The starting design was an 82-residue helical minibinder against a phage tail protein from Pseudomonadota.

Target sequence: MPTVTYVTKMFDRLDRICFERYGSTSNQIVEWVIEQNPGIEERGMVLPIGLTISLPEAPKALTAPPVLKTLFLWD

Starting design: SDLEERQKRQLKSAKSKEDYLRVIRENIEMARSFVRRGEREKVQEIRGYMLLLYASVRRRNPSLAREIRELKEEFRRITRNH

In silico complex, binder last:
Amino acid sequence: MPTVTYVTKMFDRLDRICFERYGSTSNQIVEWVIEQNPGIEERGMVLPIGLTISLPEAPKALTAPPVLKTLFLWD
Amino acid sequence: SDLEERQKRQLKSAKSKEDYLRVIRENIEMARSFVRRGEREKVQEIRGYMLLLYASVRRRNPSLAREIRELKEEFRRITRNH
């Protein structure tokens, strides 16, 4: 199971890091990453340099592509 | 930016659960104002900050989960189209 850690650089933002790792800045992804990194929420969106962040593989429900809603397109 | 500096001061100064709830409500009112003025980029900046505030309150004050859920719902309604 791949577990990825990342060491922040100057001016890194949490939302941008989430986008680069998972392809999304959705609220669900960002909230999930905060849960994997307790205490990070106190640092602000712009993170200090040299912080080690855990960025594990996200559950598929959080990274699945959007599903088009079709009501009656099969007619 | 002025918004980012305000956010830093709020994070540094908030200590009690009442402080955090007050800060959340203040940011909701700022978001309401930005929505009225059409300042979409500032609304998005507050949205990111609100996620940090919700997580901080939840971790420090688990008993406030209902109140946080209600505040998240209010913020969502105000910013629905942004």

Binder helix 3 supplied most of the interface. Its L51 lay against target N27, V30 and E31, its L52 against target E41, G44 and M45, and its A55 against target I34 and E41. Around this patch, binder R59, R60 and K72 (the last on helix 4) formed salt bridges with target E41, E42 and E31, respectively. All structures and outcomes here are a model's predictions, plausible but never checked by measurement.

## Mutant 1: E70R

The E70R change boosted predicted affinity and was carried forward. Neither side chain at this helix 4 position held a target contact, so there was no direct explanation. Elsewhere, binder E4 gained a hydrogen bond to the target M45 backbone, binder Y49 settled against that methionine, and binder S56 bonded to target E42, while binder A55 left target I34.

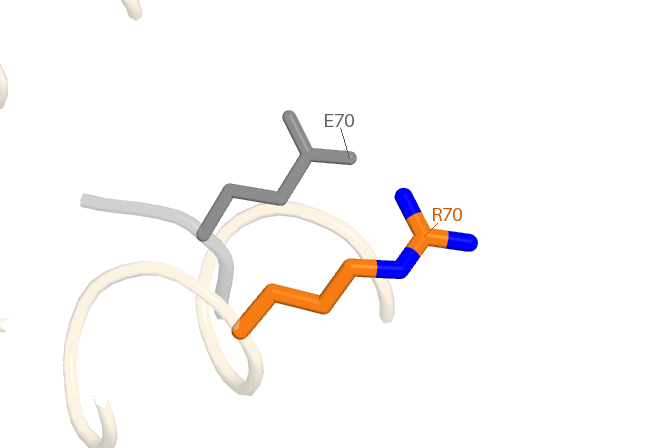
E70R, with no target residue near enough to draw; close-ups show the old side chain in gray, the new in orange and target residues in blue. The close-ups each come from a single predicted structure, whose polar contacts are dashed; some don't hold up in repeat predictions, and the text doesn't count them.

## Mutant 2: L52W/A55D/R59Q/K72Y

With L52W/A55D/R59Q/K72Y installed, the design was predicted to be a far inferior binder, and it could not be placed reliably. The changes enlarged binder L52, put an acid beside target E41 and removed the charge paired with target E31. Crowding or unfavorable charge could have been responsible.

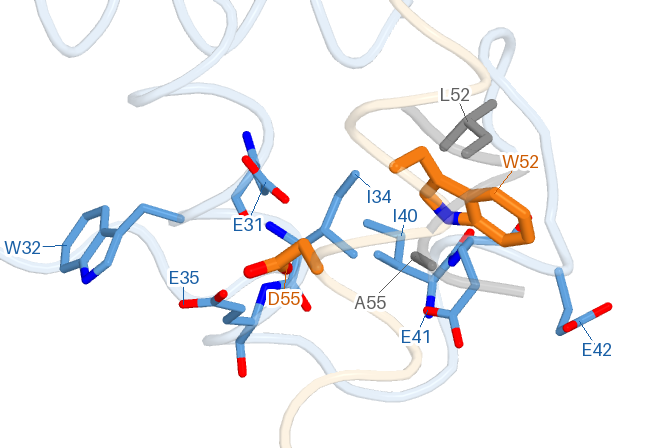
L52W and A55D laid onto the earlier design's pose, with target residues including E31, I34 and E41.

## Mutant 3: R60Y

Once the binder took on R60Y, its modelled engagement was severely impaired. Binder R60 had paired with target E42, and with tyrosine no dependable binding mode emerged. A neutral ring cannot form that salt bridge, which probably explained the loss.

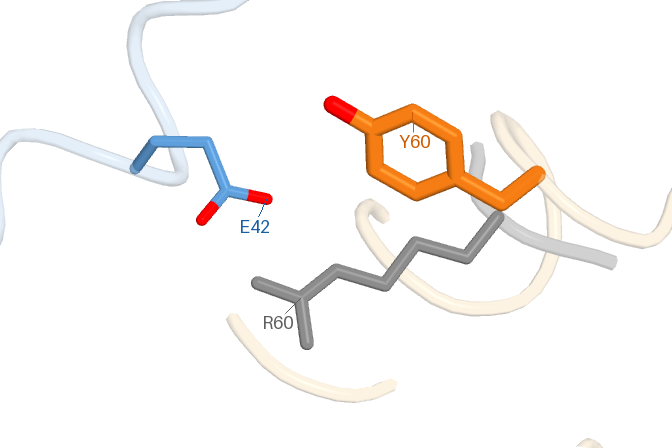
R60Y laid onto the earlier design's pose, beside target E42.

## Mutant 4: Y49I

Y49I seemed to leave predicted affinity intact and was not adopted. On helix 3, the tyrosine had rested against target M45, whereas isoleucine found no lasting partner. The aromatic contact appeared dispensable.

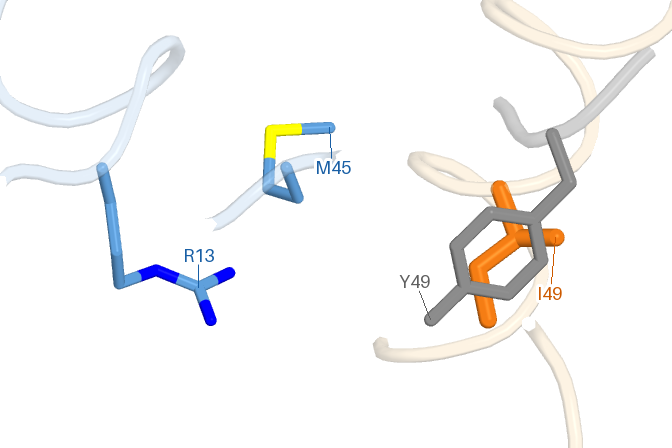
Y49I with target R13 and M45.

## Mutant 5: G48F/Y49D/L52W/R59H

The binder bearing G48F/Y49D/L52W/R59H greatly underperformed the working design in the model, and its placement was uncertain. Binder G48, Y49 and L52 had all bordered target M45, while R59 by now only grazed target G39 and E41. Two large rings and an acid may have been too much around the nonpolar methionine.

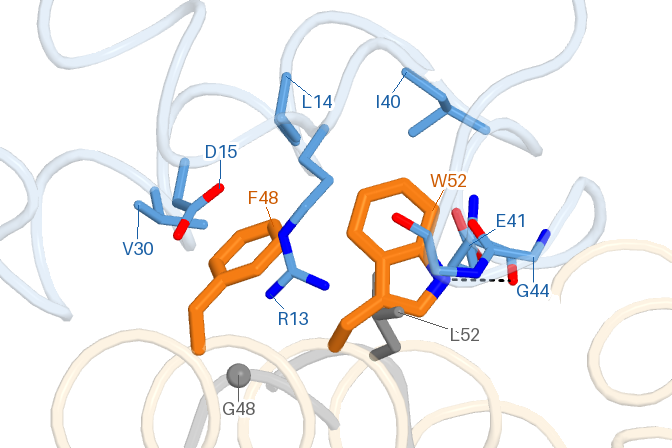
L52W and G48F with target residues including L14, D15, G44 and M45.

## Mutant 6: E4Q/Q44I/G48L/R59K

Next to the working design, the E4Q/Q44I/G48L/R59K variant was predicted to bind better, and all four changes were kept. On helix 1, Q4 retained the contact with target G44 and the hydrogen bond to the target M45 backbone, adding another to the target V46 backbone. On helix 3, L48 reached target D15, K59 formed a salt bridge with target E41, and position 44 remained without a steady partner. Fuller packing and better polar pairing may both have helped, but no change was isolated.

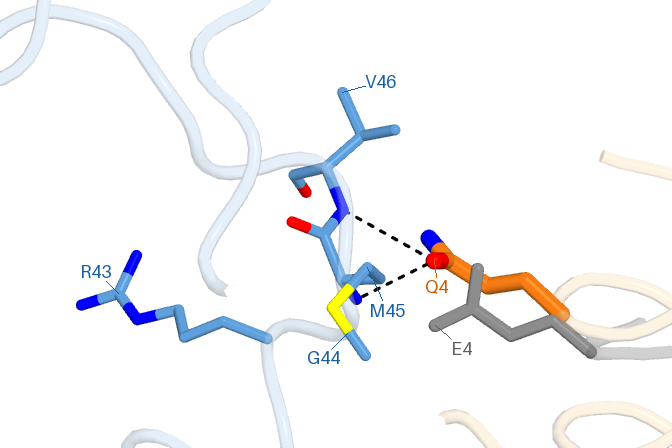
E4Q with target R43, G44, M45 and V46.

## Mutant 7: L48Y/A55R

The L48Y/A55R pair badly compromised predicted affinity, leaving no trustworthy arrangement of the complex. Binder L48 had lain against target D15, and binder A55 against target E41. Both replacements were larger and may not have fitted, despite arginine's complementary charge.

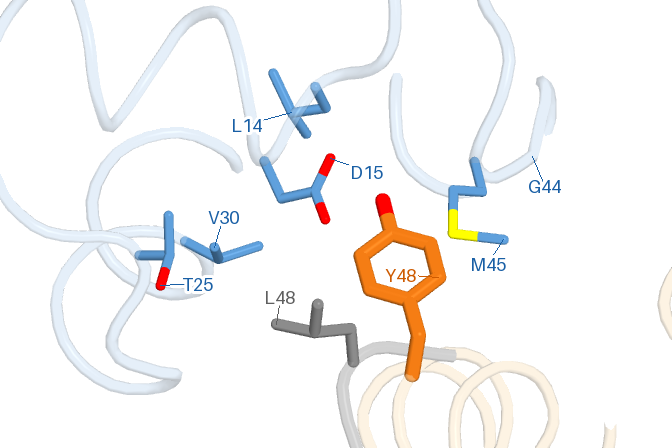
L48Y with target residues including L14, D15 and M45.

## Mutant 8: Q4D/K8F/R47L/R60K

With Q4D/K8F/R47L/R60K installed, the design was expected to be a much poorer binder, and its position was unresolved. Binder Q4 had bonded to the target loop backbone, K8 had brushed target E42 and R43, R47 had bonded to target N27 and the T25 backbone, and R60 had paired with target E42. Disturbing so many polar sites together was a plausible cause.

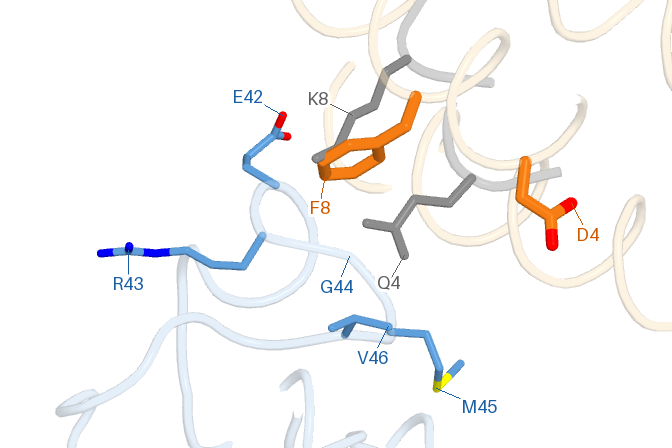
Q4D and K8F laid onto the earlier design's pose, with target E42 through V46.

## Mutant 9: L52I/A55R

When the binder took on L52I/A55R, its predicted engagement fell sharply, with no convincing docked structure. Binder L52 had nestled among target I34, E41, G44 and M45, with binder A55 alongside. Isoleucine's branching near the backbone, arginine's bulk, or both may have spoiled the fit.

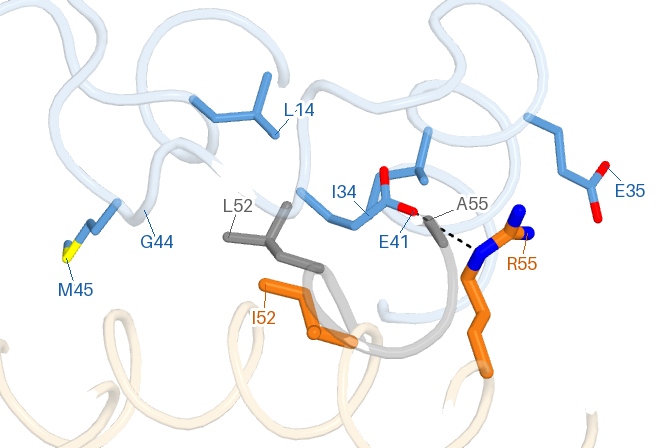
L52I and A55R with target residues including I34, E41 and M45.

## Mutant 10: A55N/R60H

A55N/R60H seemed to diminish predicted affinity. Binder N55 stayed against target E41, reached target I34 and hydrogen-bonded to target E31, but binder L52 lost target I34. Binder H60 touched and hydrogen-bonded to target E42 in place of the salt bridge. The new contacts apparently did not repay those lost.

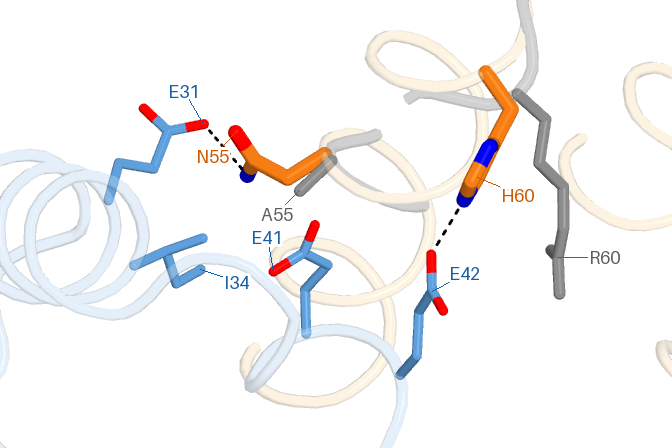
A55N and R60H with target E31, I34, E41 and E42.

## Mutant 11: R60W

The binder bearing R60W fell far short of the working design in the model. Tryptophan lay against target E42 and hydrogen-bonded to it, but the arginine's salt bridge went, as did the bond from binder S56. Binder K59 picked up a salt bridge to target E42 and binder Q4 met target M45, yet neither compensated, suggesting a need for arginine itself.

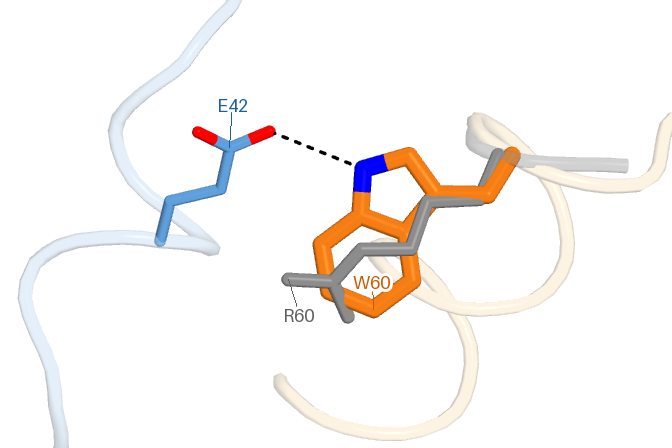
R60W with target E42.

## Mutant 12: L52F/S56T

Next to the working design, the L52F/S56T variant was computed to bind far worse. Binder F52 kept leucine's partners and added target L14. Binder S56 had hydrogen-bonded to target E42 and the E41 backbone, whereas threonine only skimmed them. Extra bulk at either position may have disturbed the seating of helix 3.

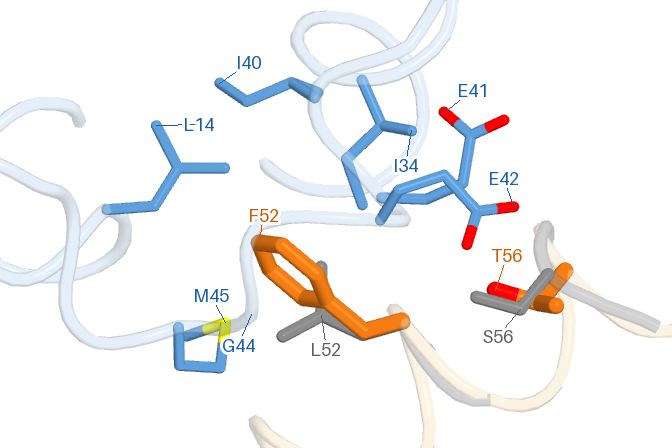
L52F and S56T with target residues including L14, E41, E42 and M45.

## Mutant 13: Y49K/L52F

The Y49K/L52F changes heavily compromised predicted affinity, and no reliable complex emerged. Both original binder residues had touched target M45. A second large loss with F52 cast suspicion on the ring, although the lysine could also have contributed.

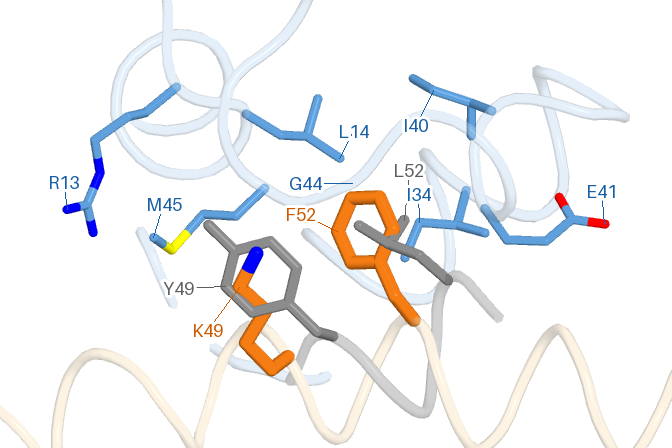
L52F and Y49K with target residues including R13, I34 and M45.

## Mutant 14: R47N/Y49I

With R47N/Y49I installed, the binder was predicted to be far superior and became the working design. On helix 3, N47 kept the hydrogen bond to target N27 but gave up the one to the target T25 backbone. Binder I49 lay against target M45, now joined by binder Q4. Y49I alone had been neutral in an earlier design, so the gain may have come from the shorter, uncharged N47, or from isoleucine suiting its new neighbors.

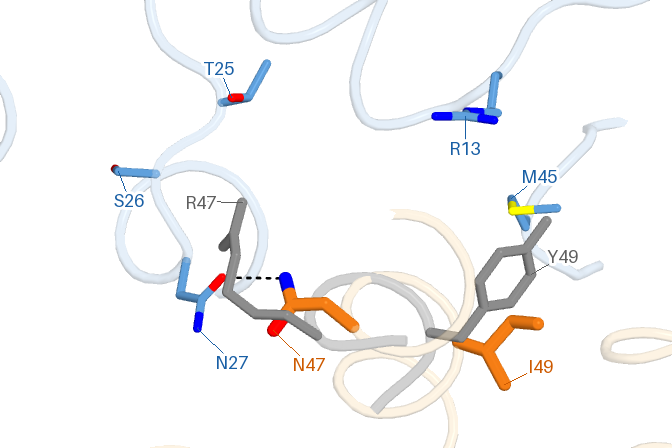
R47N and Y49I with target residues including T25, N27 and M45.

## Mutant 15: K8D/L48M/L51F/L52V

After the binder took on K8D/L48M/L51F/L52V, its modelled engagement was greatly impaired and its placement doubtful. Binder K8 had only grazed target R43, but the three leucines had covered a surface spanning target R13, D15, V30, I34 and M45. Reshaping them together probably disrupted the core packing.

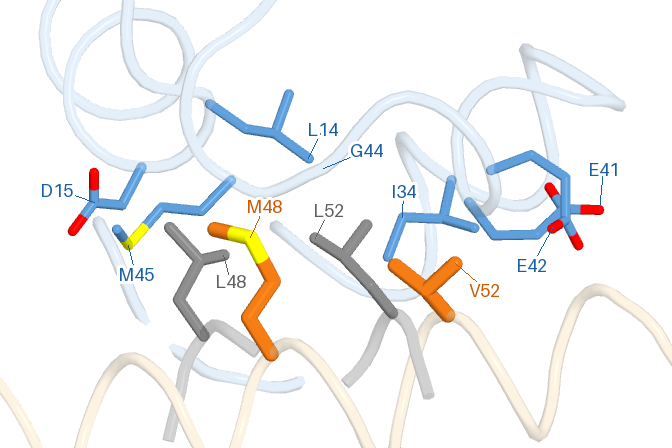
L52V and L48M laid onto the earlier design's pose, with target residues including D15, I34 and M45.

## Mutant 16: L52S

L52S appeared to diminish predicted affinity drastically. Serine still touched target E41 and M45 but no longer reached target I34 or G44, and binder Q4, E45 and I49 all lost their packing against target M45. The leucine seemed both to fill its site and to support the surrounding contacts.

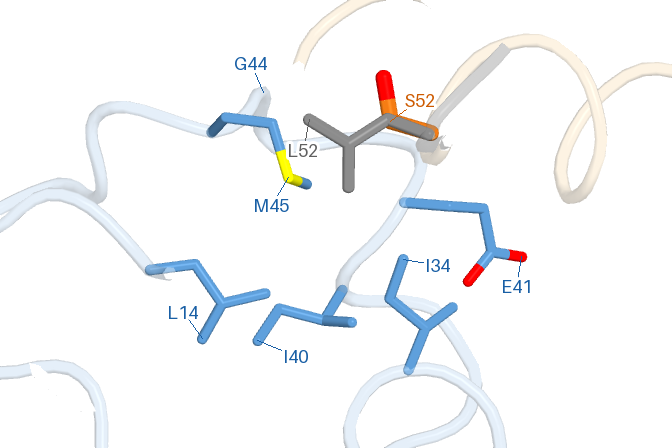
L52S with target residues including I34, E41, G44 and M45.

## Mutant 17: K8Q/S56A

The binder bearing K8Q/S56A outperformed the working design in the model and replaced it. Where lysine had merely brushed target R43, binder Q8 hydrogen-bonded to the backbone of target E42 and R43. Binder Q7 also bonded to the target R43 backbone, and binder Q4 settled against target V46. Binder A56 stayed against target E41 without serine's bond to target E42. A closer hold by helix 1 may have outweighed that loss, though the changes were not separated.

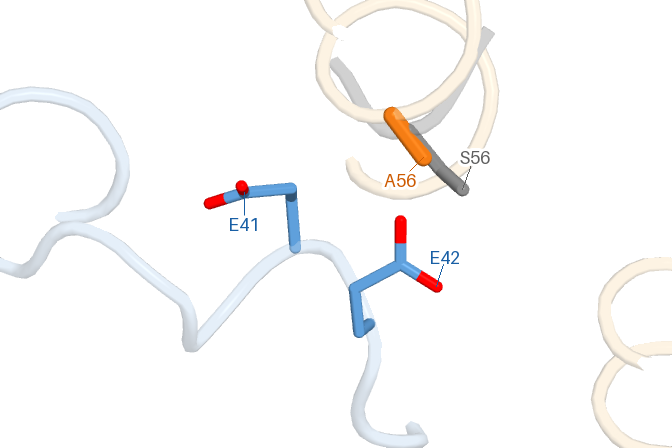
S56A with target E41 and E42.

## Mutant 18: N47R/L48D

Next to the working design, the N47R/L48D variant was predicted to bind far worse and could not be positioned with confidence. Binder N47 had bonded to target N27, and binder L48 had lain across target R13, D15 and M45. Aspartate probably sacrificed that packing and repelled target D15, while restoring arginine may have undone an earlier gain.

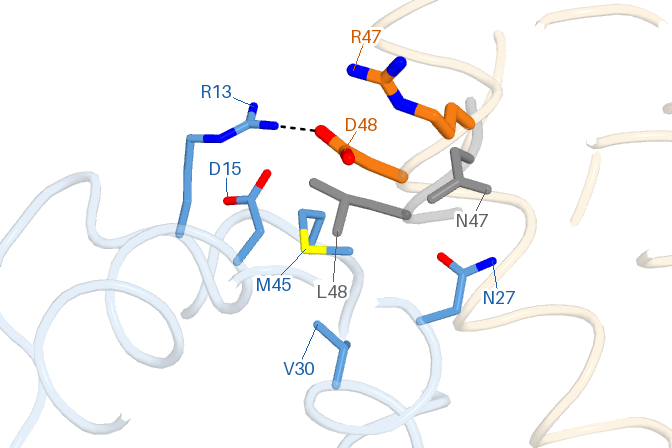
L48D and N47R with target residues including R13, D15, N27 and M45.

## The final design

Mutant 17 was the best design overall, with a confidently modelled interface and far better predicted binding than the start. It carried E4Q/K8Q/Q44I/R47N/G48L/Y49I/S56A/R59K/E70R.

Final design: SDLQERQQRQLKSAKSKEDYLRVIRENIEMARSFVRRGEREKVIEINLIMLLLYAAVRKRNPSLAREIRRLKEEFRRITRNH

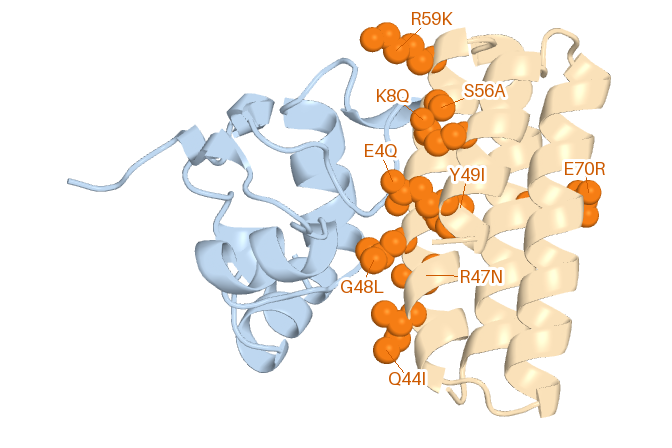
The whole final complex, with the target in pale blue, the binder in pale orange and side chains that differ from the start as orange spheres.

The predictions favored an aliphatic core on binder helix 3: L48, I49 and L52 around target M45, L51 against target V30, and small alanines at 55 and 56 against target E41. They also favored neutral amides, with binder Q4, Q7 and Q8 bonding to the target backbone from E42 to V46, and binder N47 to target N27. Complementary charges completed the interface, pairing binder K59, R60 and K72 with target E41, E42 and E31, and the binder's own E41 with target R13.

Single changes gave the clearest support for keeping binder L52 and R60, and every mutant that replaced either fared worse. On the weaker evidence of combined changes, the predictions also argued against an aromatic or acidic residue at binder position 48, a charge at 49, and anything larger than alanine at 55.